Scientist: The target is a bacterial stress-response A/B barrel domain-containing protein: MARVKHIALVQFKADTTPDQIDQVFSTLLDLSESIPGVEDFISGANNSPEGLAGGHTHAFVMTLTDAAARDAYLTHPEHQAFVQNYLPLIEKVTVVDFEL

The starting binder is a nanobody: EVQLVESGGGLVEAGGSLRLSCVASGLVFDLQSAAWFRQVPGQEREFVSHIVYLFGITYYADSVKGRFTISRDNAKNAMYLQMNELKPDDTAVYYCAASDKIPPEDNEEWGYGFWGQGTQVTVSS

The two are predicted to dock like this:
């Protein structure tokens, strides 16, 4: 079964602090280690000079073992609790998934 | 240029059910959330329910919790409100609304930039 890259571009609200952003990605890293089927997680602040970010301030990339693992991650209770807890900090999210 | 079209309203006896639909068209790619509001003539528009597209997170006004269910069909760009155990107090014009941003949790109508024309729901005793 093909591995899946799960890619998210995030725009945090303008008043979101650096400490809050660190909490978001630290919690996501913890989830990536506790939820079965997540093989890798990386994140970072946008530093592209091209002006093509569409307002997105940060990104993360997660690798899942297959499409079923990606689907299970998306519906996992810990992931849903994370989203609900940090939703107030987020202006928008754009997501692209693809298989390897 | 997002257009929202509601349907499914009508007359129903108390205790009955209706399913409202809201179909979005136009530049729908940037939508992040959608909601139902309702309004009785002469009163302020009242929040009913919303769904945040990020993982389908839902919230309901206390007055409808347990009776109404909001849902979304991503493939059809459609949102639904299943209304069960309808009461005369549910009589109102129901409006579909949408936003290209994740709205604040306070569920204020100013957080929604796109609106449908409304569909009448009338619940008789």
């Amino acid at each position: 079964m093909a591995r899946v890259k799960h890619i998210a571009l995030v725009q945090f609200k303008a008043d979101t602090t650096p400490d809050q952003i660190d909490q978001v990605f630290s919690t996501l890293l913890d989830l990536s280690e506790s939820i079965p089927g997540v093989e890798d997680f990386i994140s970072g602040a946008n530093n592209s000079p091209e002006g093509l970010a569409g307002g997105h301030t940060h990104a993360f990339v997660m690798t899942l073992t297959d499409a079923a693992a990606r689907d299970a991650y998306l519906t996992h209770p810990e992931h849903q609790a994370f989203v609900q807890n940090y939703l107030p900090l987020i202006e928008k999210v754009t997501v692209v998934d693809f298989e390897l | 240029e997002v257009q929202l079209v509601e349907s499914g309203g009508g007359l129903v006896e108390a205790g009955g059910s209706l399913r409202l639909s809201c179909v979005a068209s136009g530049l729908v790619f940037d939508l992040q959330s959608a909601a139902w509001f309702r309004q009785v003539p002469g009163q302020e528009r009242e929040f009913v329910s919303h769904i945040v597209y990020l993982f389908g997170i839902t919230y309901y006004a206390d007055s409808v919790k347990g009776r109404f269910t909001i849902s979304r069909d991503n493939a059809k760009n459609a949102m639904y409100l299943q209304m069960n155990e309808l009461k005369p107090d549910d009589t109102a014009v129901y409006y579909c609304a949408a936003s290209d941003k994740i709205p604040p949790e306070d569920n204020e109508e100013w957080g929604y930039g796109f609106w449908g024309q409304g569909t009448q729901v009338t619940v008789s005793s």

How does it sit?

Colleague: Numbering sequentially along each chain, its CDR2 residues Val52, Leu54 and Phe55 cover target Leu74, His79, Val83 and Leu87. Gln32 in CDR1 and Ile102 in CDR3 hydrogen-bond to the backbone of a target strand. All structures and outcomes here are computed predictions, not measurements.

Scientist: The first round combines Phe55Tyr, Lys101Glu and Ile102Lys. Phe55 touches target Leu74, His79 and Val83, Lys101 meets Glu91, and Ile102 rests on Leu87 and Ile90. Is the set expected to enhance or reduce affinity?

Colleague: To reduce it. No reliable pose emerges, and no single mutation can be blamed.

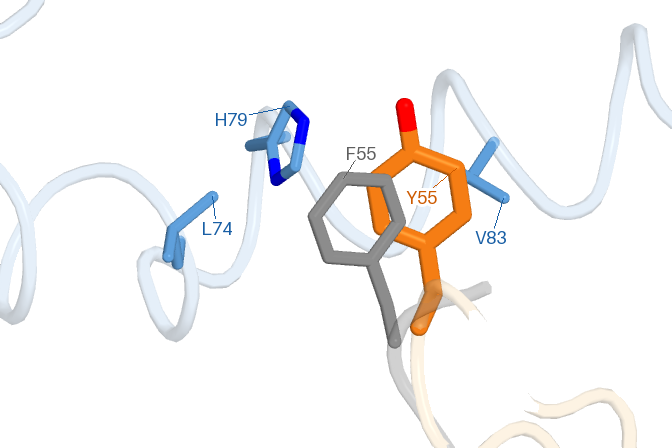
Phe55Tyr overlaid on the parent's pose near target Leu74, His79 and Val83, with the old side chain gray, the new orange and target residues blue. The close-ups each come from a single predicted structure, whose polar contacts are dashed; the text follows the consensus of the predictions, so the two can differ.

Scientist: Take Gln32Thr, Ile57Tyr and Ile102Val. Gln32 contacts target Lys92 and Val93, Ile57 in CDR2 grazes Val83 and Gln84, and Ile102 covers Leu87 and Ile90. Do they favour predicted binding or disfavour it?

Colleague: Together they disfavour it. The placement is too uncertain to say why.

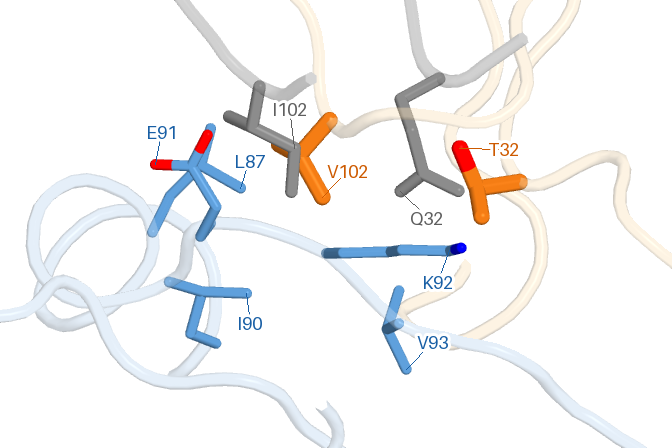
Ile102Val and Gln32Thr near target Leu87, Ile90, Lys92 and Val93.

Scientist: Does Ile57Asn alone, at that glancing contact with target Val83 and Gln84, give better predicted affinity than the parent sequence?

Colleague: No, about equal. The pose is unsettled, but isoleucine seems to contribute little in this design.

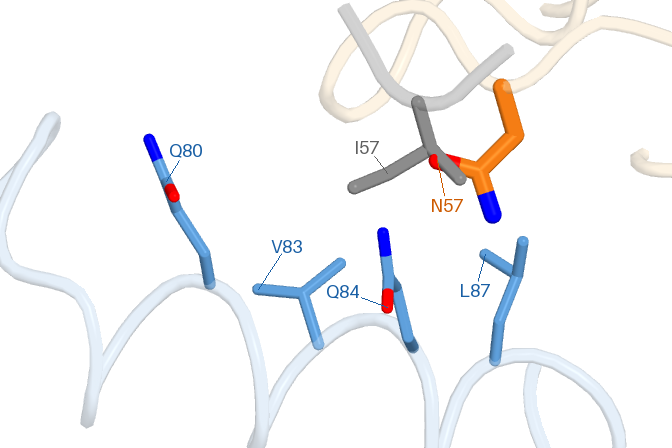
Ile57Asn beside target Gln80, Val83, Gln84 and Leu87.

Scientist: Besides touching target Leu87 and Ile90, Ile102 bonds through its backbone to Lys13 and Glu91. Does Ile102Phe show enhanced modelled affinity?

Colleague: No, comparable. It adds packing against target Glu91 and Lys92, and binder Phe55 reaches Gln80, but the Lys13 bond disappears. These changes may cancel.

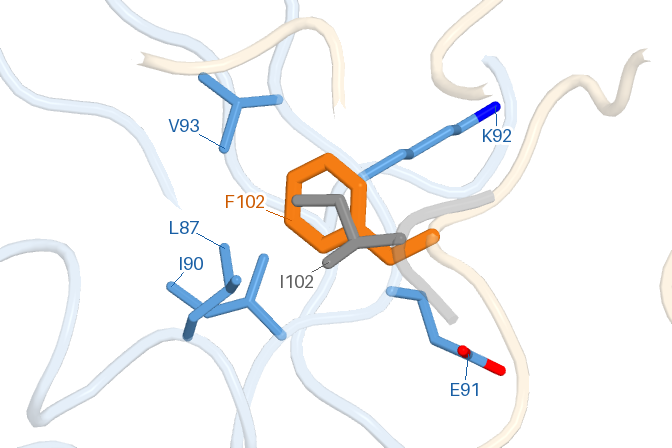
Ile102Phe with target Leu87, Ile90, Glu91 and Lys92.

Scientist: Val52 lies against target Leu87. Should I expect Val52Trp to keep, gain or lose binding?

Colleague: It is predicted to lose binding. There is no dependable pose, though tryptophan may be too large for the space valine fills.

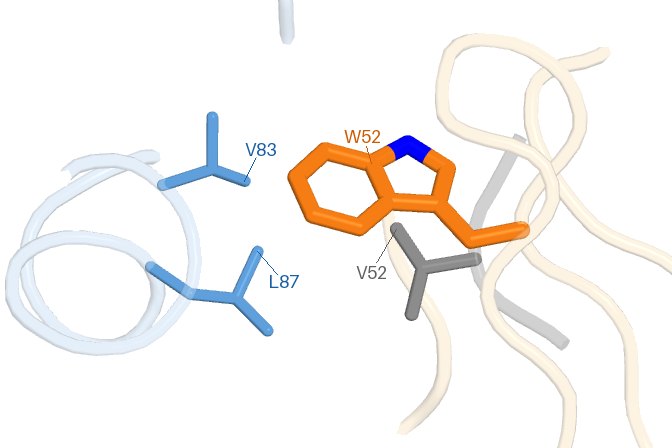
Val52Trp near target Val83 and Leu87.

Scientist: Is Ile57Thr, where isoleucine brushes target Val83 and Gln84, expected to raise or lower affinity?

Colleague: Expected to do neither. Its contacts are uncertain, but as with asparagine, a marginal position apparently tolerates a small polar residue.

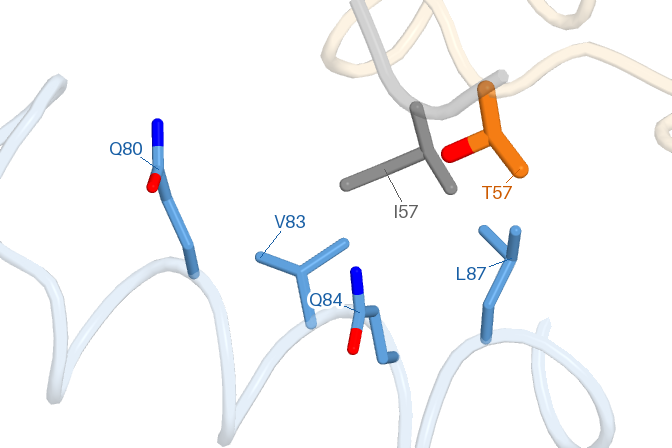
Ile57Thr beside target Gln80, Val83, Gln84 and Leu87.

Scientist: Phe55Gly removes the ring lying on target Leu74, His79 and Val83. Does that favour or disfavour computed binding?

Colleague: It favours it greatly, and this becomes the parent sequence. The Gly55 backbone hydrogen-bonds to target Gln80. Binder Ile57 now settles against Val83, Gln84 and Leu87, and Leu54 also reaches Leu87. Despite its own contacts, the ring probably keeps its neighbours away from the target helix.

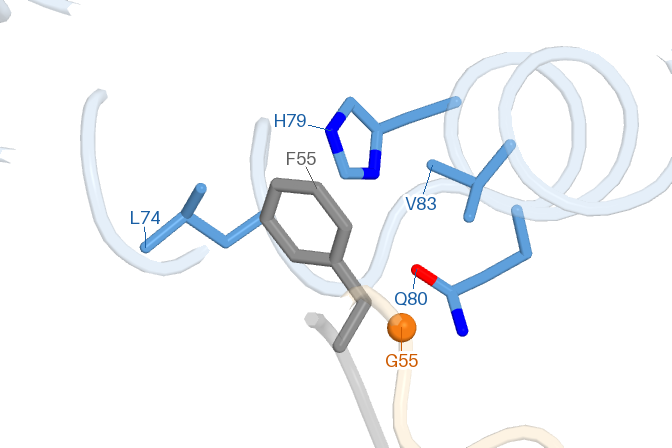
Phe55Gly with target Leu74, His79, Gln80 and Val83.

Scientist: Tyr59 in CDR2 only skims target Gln84 and Leu87. Does Tyr59Val give better predicted affinity than the new parent sequence?

Colleague: No, about equal. Valine makes no lasting contact, suggesting that the tyrosine's light touch matters little.

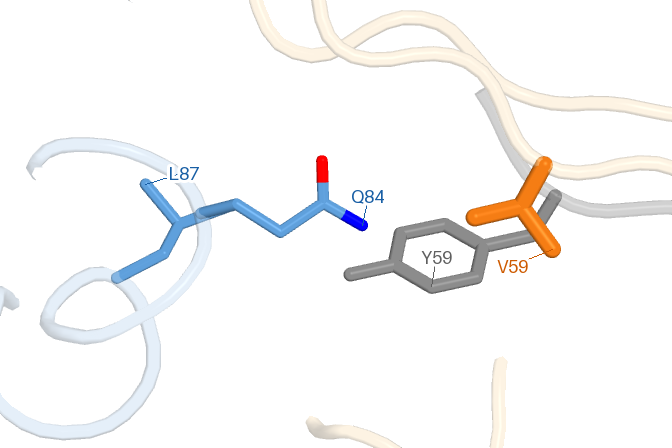
Tyr59Val near target Gln84 and Leu87.

Scientist: With Gly55 present, Ile102 sits against target Leu87, Ile90 and Glu91 and keeps its backbone bonds. Does Ile102Phe show enhanced modelled affinity here?

Colleague: No, sharply diminished, with no trustworthy pose. Perhaps the closer seating of CDR2 leaves less freedom to accommodate a ring. A mutation that is neutral in one background can be costly in another.

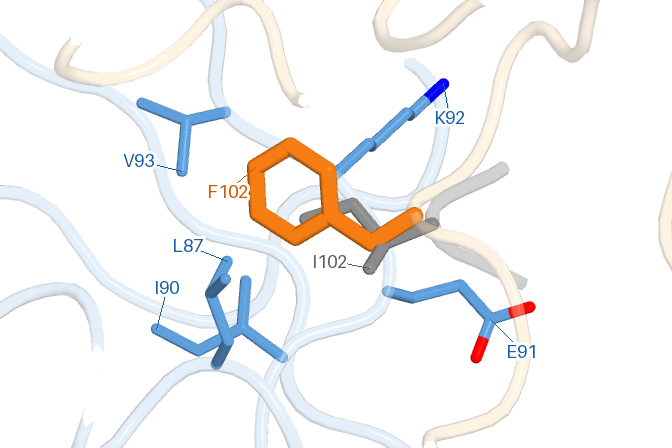
Ile102Phe beside target Leu87, Ile90, Glu91 and Lys92.

Scientist: Gly55 bonds through its backbone to target Gln80. Is Gly55Trp expected to keep, gain or lose binding?

Colleague: Expected to lose a great deal. Its placement is unresolved, but the result fits the idea that a bulky ring obstructs this loop.

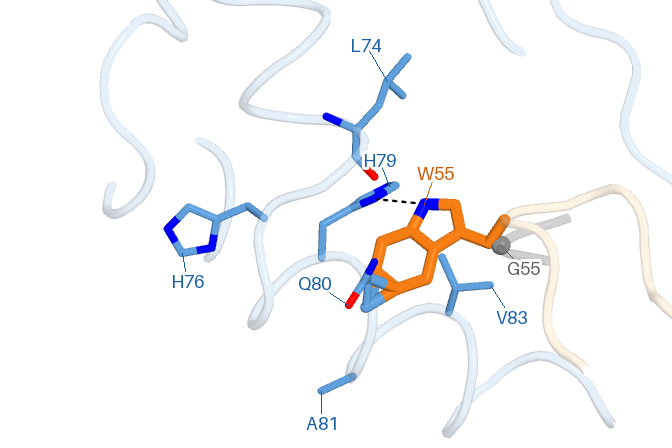
Gly55Trp among target Leu74, His79, Gln80 and Val83.

Scientist: And is Gly55Gln, at the same contact with target Gln80, expected to enhance or reduce affinity?

Colleague: Neither, by prediction, so glycine stays. Glutamine trades that bond for hydrogen bonds to target His79 and the Leu74 backbone, and leans on Val83. A flexible polar side chain apparently fits, so the position need not be tiny.

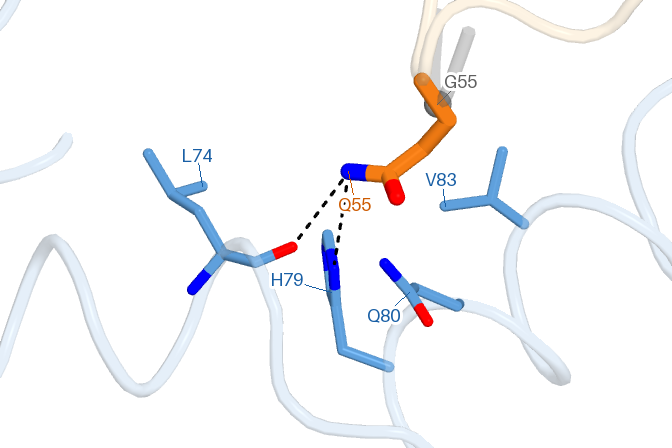
Gly55Gln with target Leu74, His79, Gln80 and Val83.

Scientist: This round combines Leu54Phe, Gly55Pro and Ile57Asp. Leu54 and Ile57 share target Val83 and Leu87, Ile57 also meets Gln84, and Gly55 bonds to Gln80. Is predicted binding favoured or disfavoured?

Colleague: Strongly disfavoured, with no clear pose. Added bulk, a constrained backbone or a charge against the hydrophobic patch could each contribute, but their effects cannot be separated.

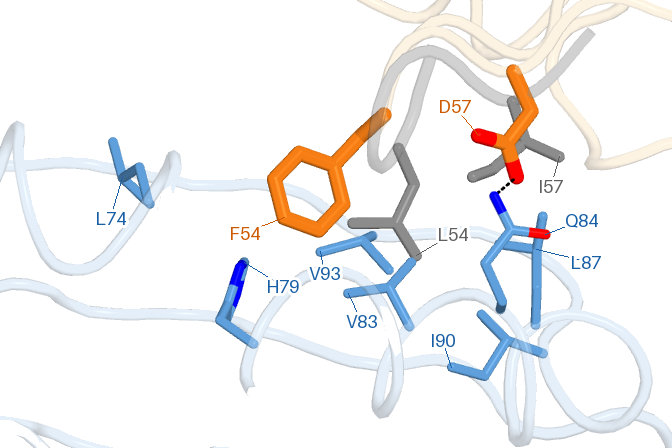
Leu54Phe and Ile57Asp near target Val83, Gln84 and Leu87.

Scientist: Does Ile102His, replacing the side chain on target Leu87, Ile90 and Glu91, give better computed affinity than the parent sequence?

Colleague: No, far poorer. Histidine still touches those residues and adds a hydrogen bond to the Ile90 backbone, but the bond to target Lys13 is lost. A polar ring probably suits this greasy surface less well than isoleucine.

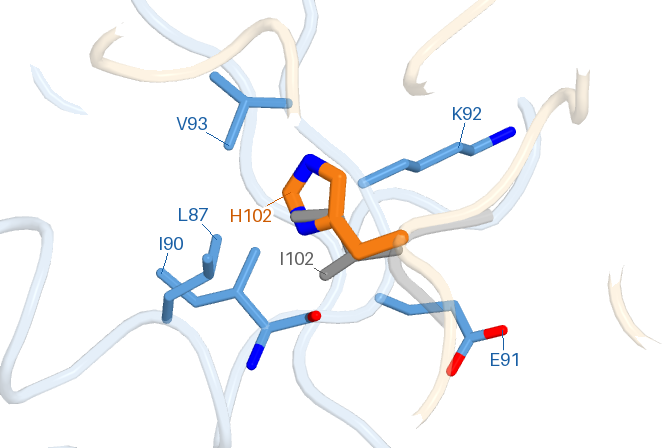
Ile102His with target Leu87, Ile90 and Glu91.

Scientist: Does Ile102Asn, on that same patch, show enhanced predicted affinity?

Colleague: No, diminished, though less severely than with histidine. Asparagine bonds to the backbone of target Ile90 and Glu91, but loses the packing and the Lys13 bond. An added hydrogen bond seems a poor substitute.

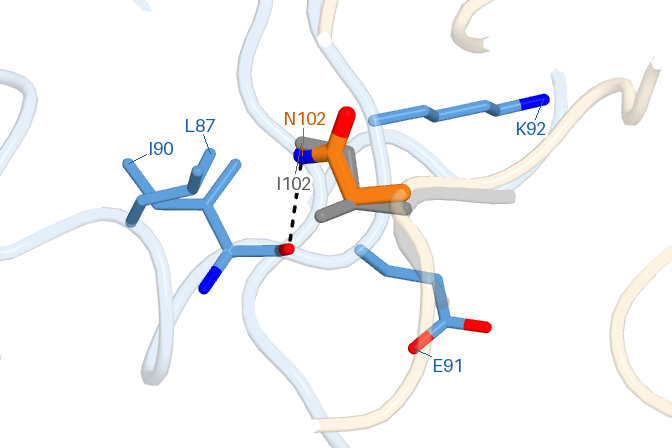
Ile102Asn with target Leu87, Ile90, Glu91 and Lys92.

Scientist: Gly111 in CDR3 has no persistent contact with the target. Should Gly111Asp keep, gain or lose predicted binding?

Colleague: It is predicted to gain, and it joins the parent sequence. Aspartate makes no stable contact either, so the contacts leave this unexplained.

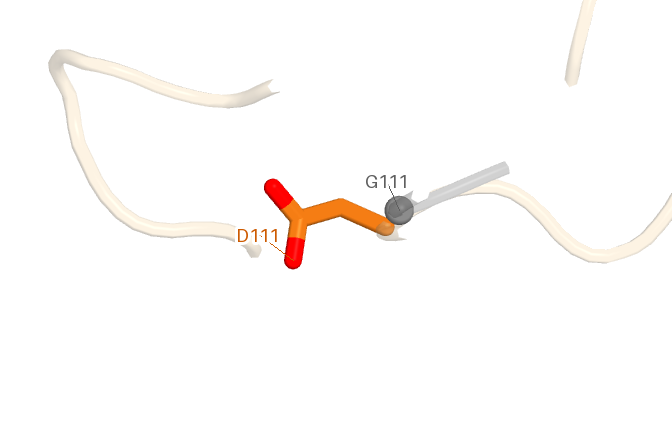
Gly111Asp, with no target residue close enough to draw.

Scientist: Consider Phe29Asp, Ala34Met and Lys101Arg. Phe29 and Ala34 in CDR1 have no regular target partners, while Lys101 forms a salt bridge with target Glu91. Is the combination expected to enhance or reduce affinity?

Colleague: Expected to enhance it, and all three are kept. Arg101 still lies against Glu91, without the salt bridge, and hydrogen-bonds to target Gln11, although it nears the like-charged Lys92. Asp29 and Met34 form no consistent contacts. The new bond may help, but no mutation can be credited alone.

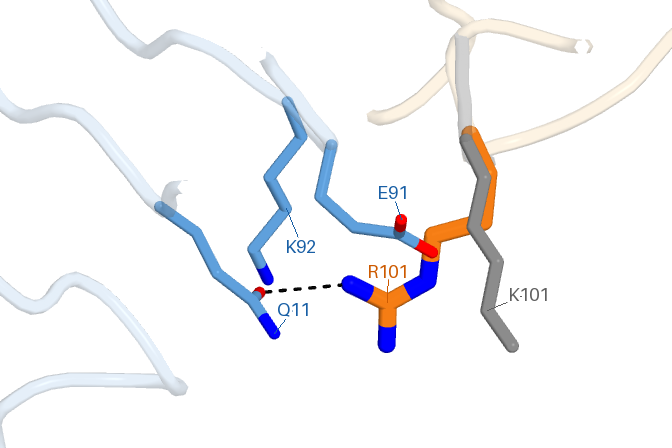
Lys101Arg with target Gln11, Glu91 and Lys92.

Scientist: Which design is best overall?

Colleague: The one carrying Phe29Asp, Ala34Met, Phe55Gly, Lys101Arg and Gly111Asp. It is predicted to bind far better than the starting design, with a confidently modelled interface. Its sequence is: EVQLVESGGGLVEAGGSLRLSCVASGLVDDLQSMAWFRQVPGQEREFVSHIVYLGGITYYADSVKGRFTISRDNAKNAMYLQMNELKPDDTAVYYCAASDRIPPEDNEEWDYGFWGQGTQVTVSS

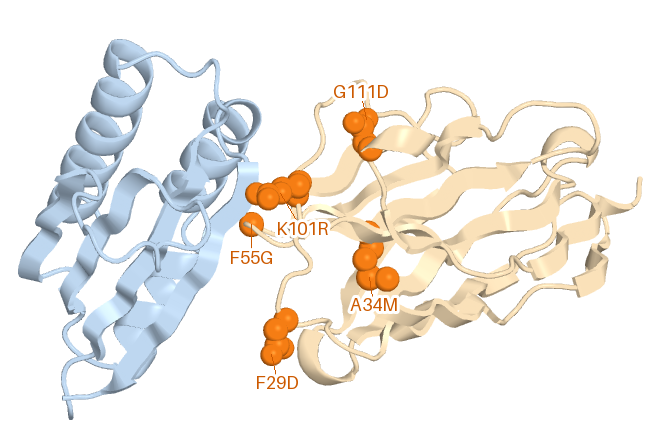
The whole final complex, with the target pale blue, the binder pale orange and side chains that differ from the start as orange spheres.

Scientist: What does this target want from a binder?

Colleague: The predictions favour aliphatic side chains on its helix and hydrogen bonds along its strand. Binder Val52, Leu54 and Ile57 cover the helix around Val83 and Leu87, apparently helped by glycine or flexible glutamine at position 55. Binder Gln32 bonds to the backbone of target Val93. Ile102 spans Leu87 to Lys92 while its backbone bonds to Glu91 and Lys13, and no replacement tried improves on it.

Binder Arg101, reaching target Gln11, is favoured in company with Asp29 and Met34, and Asp111 is favoured for reasons unclear. The predictions argue against large aromatics at binder positions 52 and 55 and, once CDR2 is closely seated, against rings or polar side chains at 102.